The target was a MazG nucleotide pyrophosphohydrolase domain-containing protein from Gammaproteobacteria, possibly a single domain of the full protein.

Target sequence: MKLKHGPALSQAQEIQKNVAKVGFDFETVEDAYTKLEEELDEFKQALKNQNSNEIQDEFGDCLFSLVNVGRKLGISSESSLLSTIHKFRSRFAFIEEQAIKQQRTLEDMTLSEMDELWNQAKRQLKSGEKPHAIQHEILEK

Its site was largely helical, with flanking loops, and mixed charged, polar and nonpolar side chains. The binder was a 76-residue minibinder with four helices.

Starting sequence: NRVAEFFDKYADEYSDENLQAIVDAIAMYEDAYEKYGENAAKYPGDKEFYEEYLALFGISLDEAKELYEEYLEAAQ

Folding the sequences together gives this model.
Amino acid sequence: MKLKHGPALSQAQEIQKNVAKVGFDFETVEDAYTKLEEELDEFKQALKNQNSNEIQDEFGDCLFSLVNVGRKLGISSESSLLSTIHKFRSRFAFIEEQAIKQQRTLEDMTLSEMDELWNQAKRQLKSGEKPHAIQHEILEK
Amino acid sequence: NRVAEFFDKYADEYSDENLQAIVDAIAMYEDAYEKYGENAAKYPGDKEFYEEYLALFGISLDEAKELYEEYLEAAQ
Repeated sequence: MKLKHGPALSQAQEIQKNVAKVGFDFETVEDAYTKLEEELDEFKQALKNQNSNEIQDEFGDCLFSLVNVGRKLGISSESSLLSTIHKFRSRFAFIEEQAIKQQRTLEDMTLSEMDELWNQAKRQLKSGEKPHAIQHEILEK
Repeated sequence: NRVAEFFDKYADEYSDENLQAIVDAIAMYEDAYEKYGENAAKYPGDKEFYEEYLALFGISLDEAKELYEEYLEAAQ
């Protein structure tokens, strides 16, 4: 029976766990972190070389190495990134709501204005306040 | 323990990593509902987002919710 495939971060962590079972692993999280630093240096060199394929490849290696550091820390990389995406979407929804309240569109706002609203959203979420009203349908049961 | 048994029960369908991601996604979806209330229709993109995300694992939102409730029961 064939396992269902998941998103790339989940697949990367699964592969790393499987090869670790046969001893292909770093001894410590610090060793895994050193590998990430090496990949970041290679990525930096790829940027200097201005080769788009090299840049793409080294960026992927950086992501894979970071997943491995997270794995050795007991972190789910997929869930960690999803949590950040959720936070981003929530804070950006606050910016959209404030634009509506000011009778503006996002296209009418400068980056500096949106940055200030972003910082305001962060403060509200830290205080535990609900930053906006939801007007419509009940979520499915 | 009971959580390990839950993961073992579904090992033929989902790796531990995928199953963990599925249950965590539902936890995040449920958290969004609590914050925005029952009138979260402004976020049909949030529901649609989680539906599309879960489809990458080959599971519907409703099916994932059932797994999540089983996971929570195992964690009690």

All structures and outcomes here were computed, and none was checked by experiment. Each design was made from the best one so far, called the parent, and compared with it.

The first design combined N39→D, in a binder loop, with D62→E, in helix 4. Neither old residue had a steady contact with the target. Versus the parent, the variant was predicted to bind about equally well, and the parent was kept. The pose shifted, but both positions stayed clear of the target, which probably explained the lack of effect.

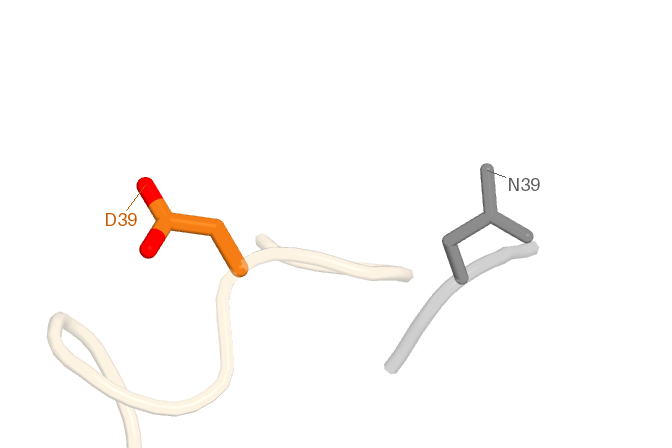
N39→D, with the old side chain in gray and the new in orange; target residues, blue in these close-ups, are too distant to appear. These views use one predicted model apiece and draw its polar contacts as dashes; the text follows the consensus of the predictions, so the two can differ.

Next came N18→T in helix 2. The asparagine hydrogen-bonded to target S10 and to the backbone of target K4. The replacement made the predicted interaction weaker, and no reliable pose emerged. Threonine, shorter and branched, probably could not bridge those partners as the amide had.

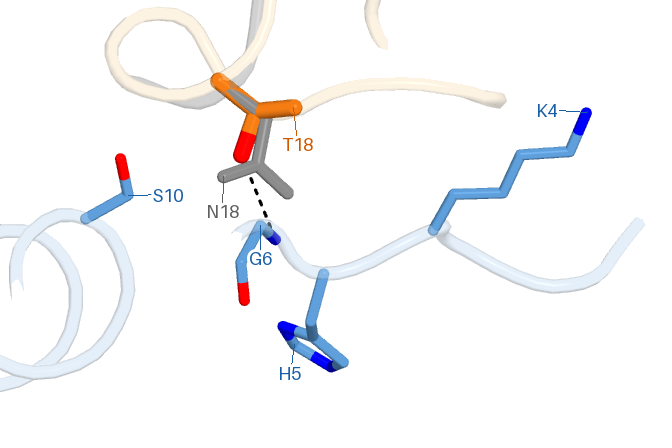
N18→T beside target K4, H5, G6 and S10.

P44→G changed a loop proline that had no steady target contact. Its predicted effect on binding was favorable, and this design became the parent. Glycine only grazed target H86 and S90, but the pose shifted: binder K35 gained a hydrogen bond to the backbone of target K126, binder Y36 packed against target L125, and binder K42 formed a salt bridge with target E97. Glycine allows backbone angles that other residues resist, so it may have let the loop and its neighbors settle against the target.

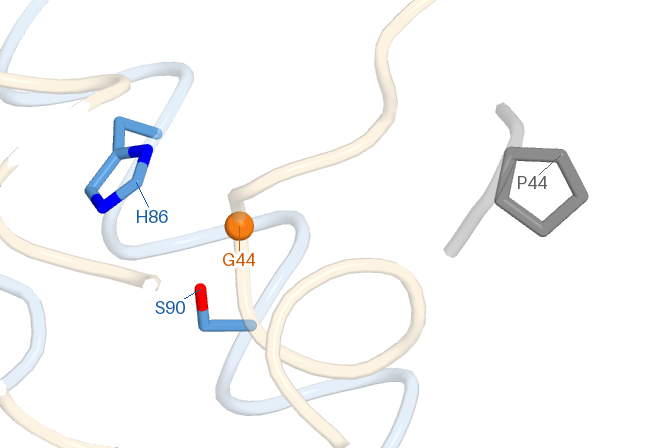
P44→G with target H86 and S90.

E17→R in helix 2 was paired with Y50→P in helix 3. Binder E17 lay against target S10, Q13 and E14, close to the like charge of E14, and formed a salt bridge with target K17. Binder Y50 hydrogen-bonded to target H86. This variant was predicted to be a far weaker binder than the parent and had no dependable pose. Arginine would bring positive charge toward target K17, and proline disrupts helical hydrogen bonding, so either could have been responsible.

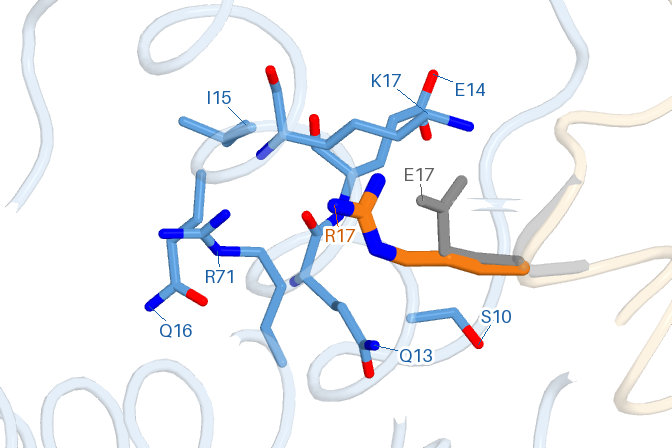
E17→R with target residues including Q13, E14 and K17.

The next design carried E13→Y in helix 1 and Y43→K in the loop before helix 3. Binder E13 brushed target L3 and K4, while Y43 packed against target F94 and L125 and hydrogen-bonded to target S90 through a backbone contact. Together the replacements weakened the modelled interaction. The new tyrosine touched target M1 and the lysine paired with target E97, but binder K42 lost its own bridge to E97 and binder K35 its hydrogen bond. The design may have given up aromatic packing merely to move a salt bridge.

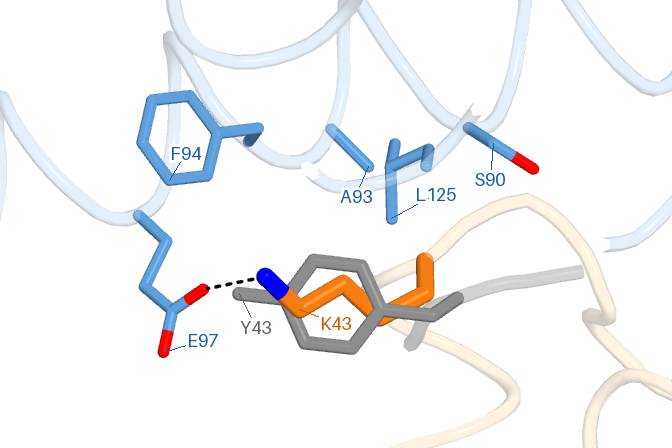
Y43→K among target S90, A93, F94, E97 and L125.

F49→L and F57→L both lay in helix 3, where F49 rested on target L82 and R89, and F57 on target P7. The computed effect was strongly unfavorable, with no trustworthy pose. Leucine is nonpolar but lacks the broad, flat face of a ring, which may have mattered for packing against the target or within the binder. The two losses could not be separated.

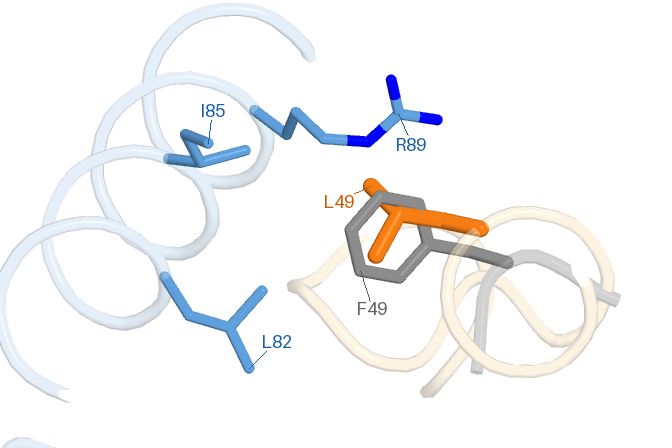
F49→L near target L82, I85 and R89.

K35→E in helix 2 came with G44→P, restoring the original proline. Binder K35 packed against target K126, hydrogen-bonded to its backbone and formed a salt bridge with target E129; G44 lightly touched target H86 and S90. The variant was probably a weaker binder than the parent. In a shifted pose, E35 kept only the packing, P44 had no steady contact, and binder F49 reached target I85. Proline had already fared worse than glycine here, so the cost of the charge reversal remained uncertain.

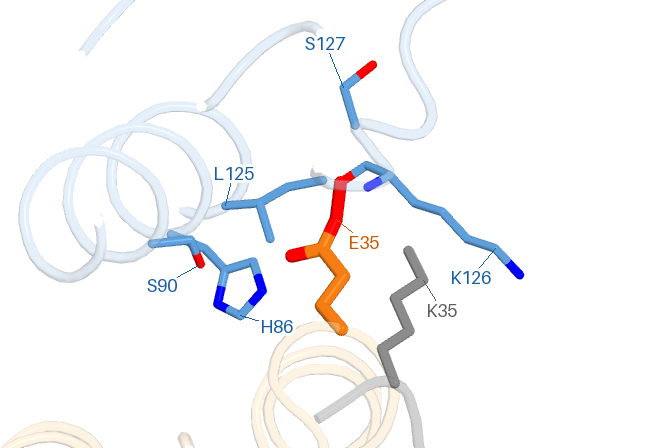
K35→E with target residues including L125, K126 and S127.

D12→F replaced a helix 1 aspartate that just reached target M1 and L3. Relative to the parent, it weakened the predicted interaction. The ring only skimmed target K4, and as the pose moved, binder Y43 exchanged packing on target F94 for packing on S90. The large nonpolar group apparently found no surface to bury itself against.

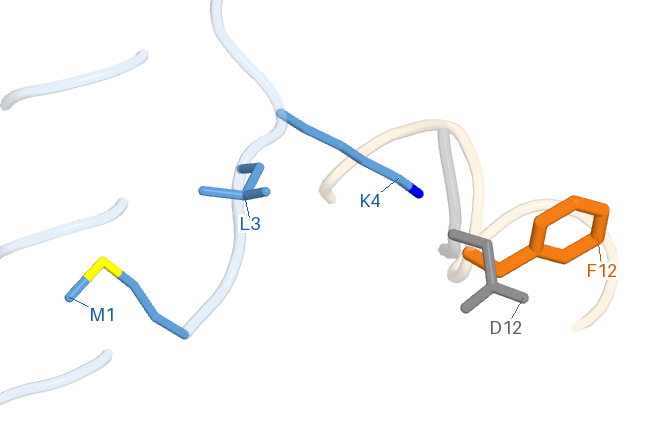
D12→F near target M1, L3 and K4.

E17→T and M28→W were made together in helix 2. Binder E17 held its salt bridge to target K17, and M28 packed against target L82, S83 and H86. The predicted effect was unfavorable. Threonine touched target S10 and hydrogen-bonded to E14, but the salt bridge was gone. Tryptophan kept the methionine's partners and added target K130, P131 and I134. The lost charge pair or the ring's bulk may have outweighed that wider footprint.

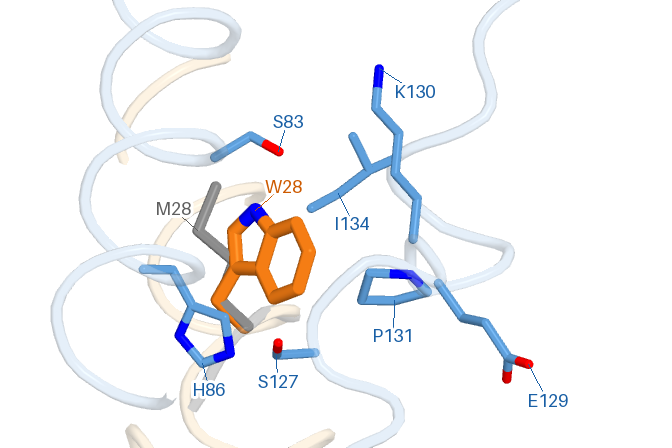
M28→W with target residues including S83, H86, P131 and I134.

A21→G removed a helix 2 methyl group that sat against target E78. This variant was expected to bind more weakly than the parent. Glycine lost that contact and scarcely reached target S79. Besides leaving a small gap, it probably made the helix less stable, since flexibility that can help a loop tends to cost a helix.

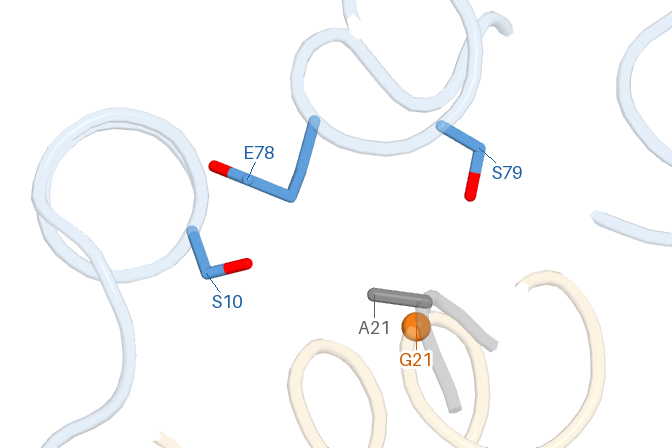
A21→G near target S10, E78 and S79.

N1→V, at the binder's N-terminus, accompanied G44→N. Binder N1 had no steady target contact, and G44 only glanced off target H86 and S90. The pair made the computed interaction weaker. Valine also stayed clear, whereas N44 packed against target H86 and hydrogen-bonded to S90. The pose shifted, however, and binder K35 lost its bond to the target K126 backbone. A side chain at 44 may have disturbed the fit, though this design did not isolate it.

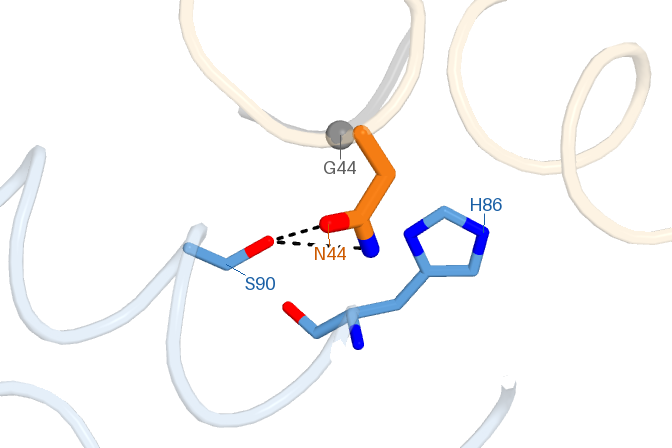
G44→N beside target H86 and S90.

D31→L in helix 2 was combined with Y71→R in helix 4. Both old residues made only faint contact, D31 with target E129 and Y71 with target H132 and H136. The modelled effect on binding was unfavorable. Leucine packed against target G128, K130 and P131, arginine made no steady contact, and binder K35 again lost its backbone hydrogen bond. That loss, or the missing tyrosine, may have outweighed the new packing.

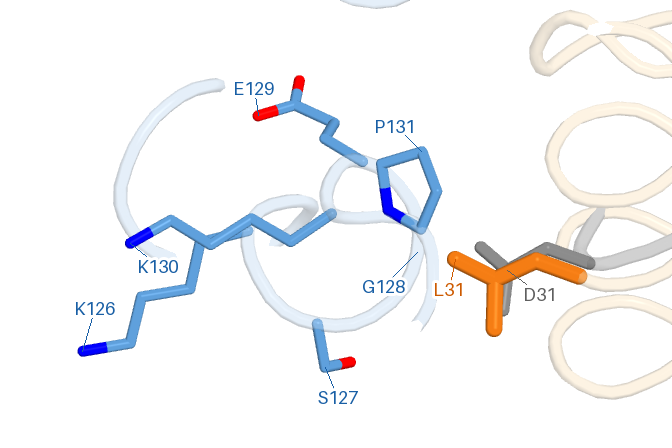
D31→L beside target residues K126 through P131.

G44→T was then tried alone, replacing the glycine that grazed target H86 and S90. Versus the parent, the variant was probably the weaker binder. Threonine packed against and hydrogen-bonded to target H86, and binder A11 and D12 gained backbone hydrogen bonds to target K4. However, binder N18 lost its bond to target K4, binder Y36 left target L125, and binder Y43 left target F94. Taken with proline and asparagine, this suggested that the position needed glycine's small size or flexibility more than a contact of its own.

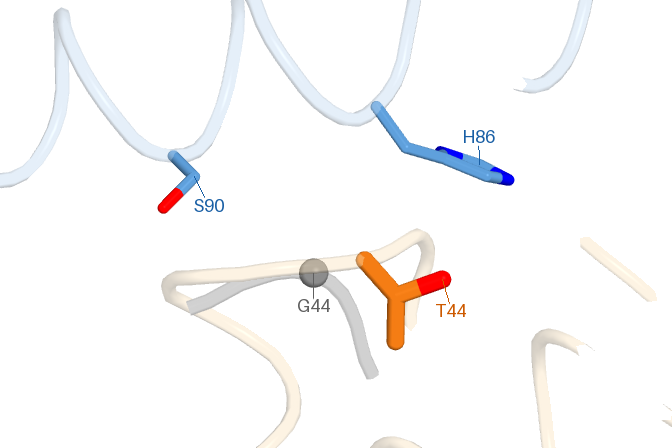
G44→T beside target H86 and S90.

K42→Q and D46→G changed the same loop, where K42 formed a salt bridge with target E97 and D46 another with target R89. The replacements weakened the predicted interaction. Glutamine merely brushed target A93, and G46 had no steady contact. Binder G44 gained a backbone hydrogen bond to target R89, but binder Y43 lost target F94 and binder Y50 lost its bond to target H86. The charge pairs probably helped position the loop, though their separate contributions were unknown.

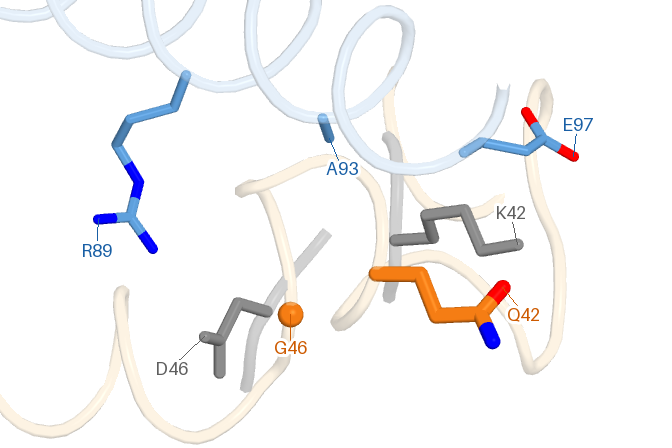
K42→Q and D46→G with target R89, A93 and E97.

A4→E in helix 1 was joined by D24→F in helix 2. Binder A4 just touched target I138, while D24 packed against and hydrogen-bonded to target S79. The predicted effect was favorable, and the design became the new parent. E4 made no steady contact, but F24 spread across target S79, S83, P131 and I134. Binder A27 also reached target I134, and binder A11 and S15 engaged target K4, although binder N18 and Y50 lost hydrogen bonds to target K4 and H86, respectively. Burying the ring against nonpolar surface was the likeliest explanation, but neither replacement was tested alone.

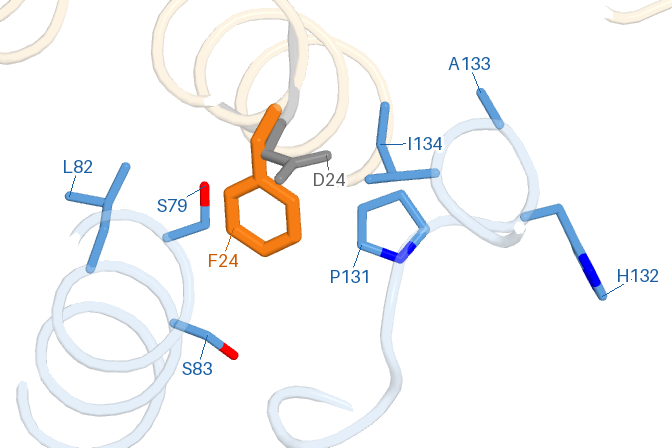
D24→F with target residues including S79, S83, P131 and I134.

E13→K was paired with M28→I. Binder E13 lightly touched target K4, and M28 lay against target L82, S83 and H86. This variant was predicted to be the stronger binder and took over as parent. K13 still only grazed target K4, while I28 kept target L82 and H86 and exchanged S83 for P131. A compact, branched side chain may have fitted snugly there, though the charge change at 13 could also have contributed.

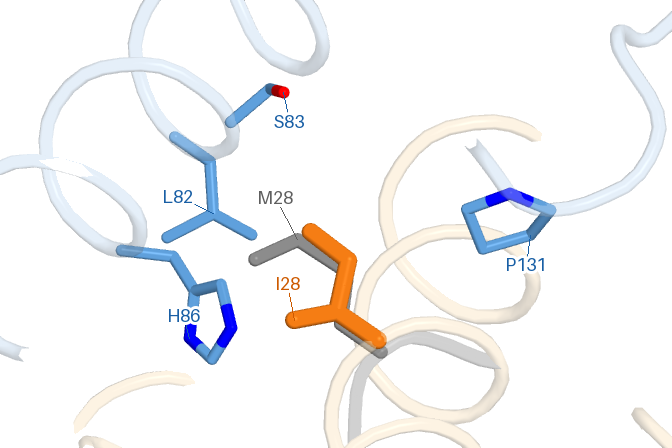
M28→I among target L82, S83, H86 and P131.

Y50→E replaced the helix 3 tyrosine, which in this parent was again hydrogen-bonded to target H86. It made the computed interaction weaker. Glutamate hardly reached the histidine. Binder E17 regained its salt bridge to target K17, but binder A11 and S15 lost their hold on target K4. The tyrosine's length and ring probably placed its hydroxyl where a shorter side chain could not substitute.

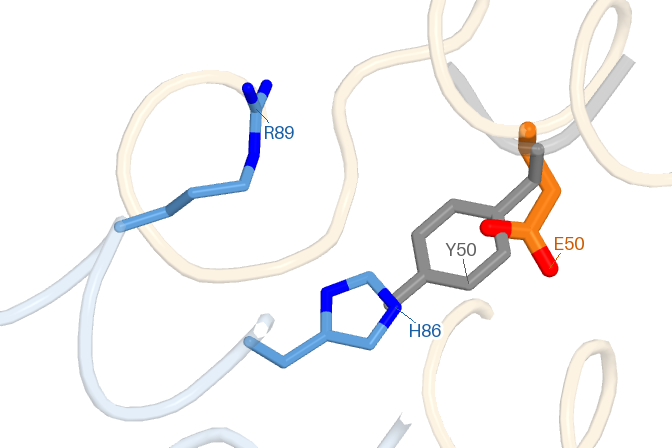
Y50→E near target H86 and R89.

E17→R was tried again, now with I28→S. In the parent, E17 packed against target Q13 and E14, and I28 against target L82, H86 and P131. The predicted effect was strongly unfavorable, and no convincing pose was found. Serine was probably too small and polar to replace isoleucine's packing. Both designs with arginine at 17 fared very poorly, which cast suspicion on it, but each carried another potentially disruptive change.

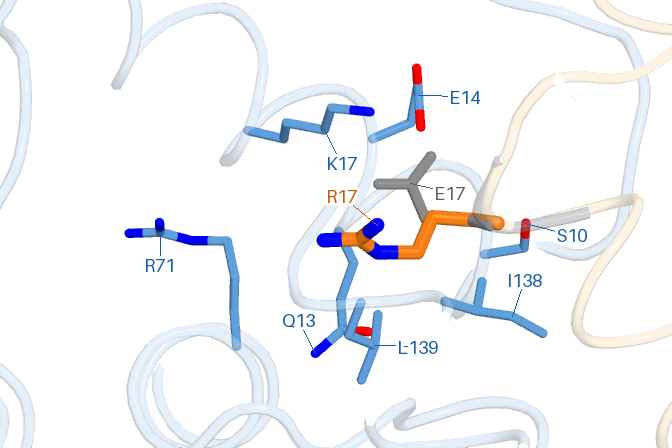
E17→R with target residues including Q13, E14, K17 and R71.

The best design overall carried A4→E, E13→K, D24→F, M28→I and P44→G. It was predicted to bind far better than the starting design, and its interface was modelled with confidence.

Final sequence: NRVEEFFDKYADKYSDENLQAIVFAIAIYEDAYEKYGENAAKYGGDKEFYEEYLALFGISLDEAKELYEEYLEAAQ

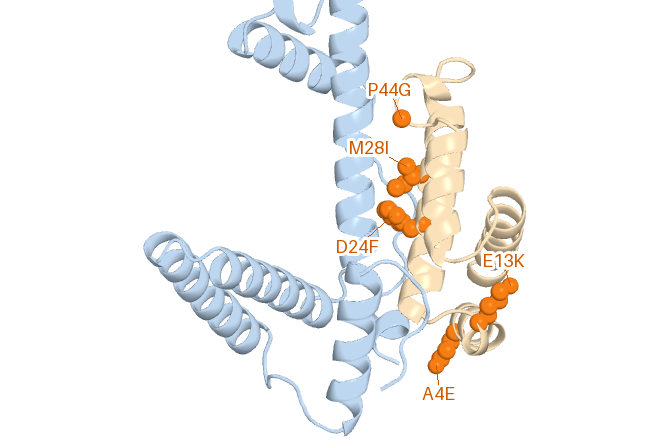
The final complex, with the target in pale blue, the binder in pale orange and side chains that differ from the start as orange spheres.

The predictions favored a nonpolar center on binder helix 2: phenylalanine at 24 over target S79 and S83, isoleucine at 28 against target L82, H86 and P131, and alanine at 21 against target E78. They also favored keeping the aromatic residues around it, with F49 on target L82 and R89, F57 on target P7, Y43 on target F94 and L125, and Y50 hydrogen-bonded to target H86. On the polar side, they favored N18 at target S10, E17 near target Q13 and E14, K35 at target K126 and E129, and salt bridges from binder K42 and D46 to target E97 and R89. Position 44 did best as glycine.

The predictions argued against any of the side chains tried at 44, glycine at 21, threonine at 18, phenylalanine at 12 and glutamate at 50. Less certainly, because the replacements came in pairs, they argued against arginine at 17, serine or tryptophan at 28, proline at 50 and trimming the helix 3 phenylalanines to leucine. New local contacts were a poor guide on their own, since they often came at the expense of contacts elsewhere.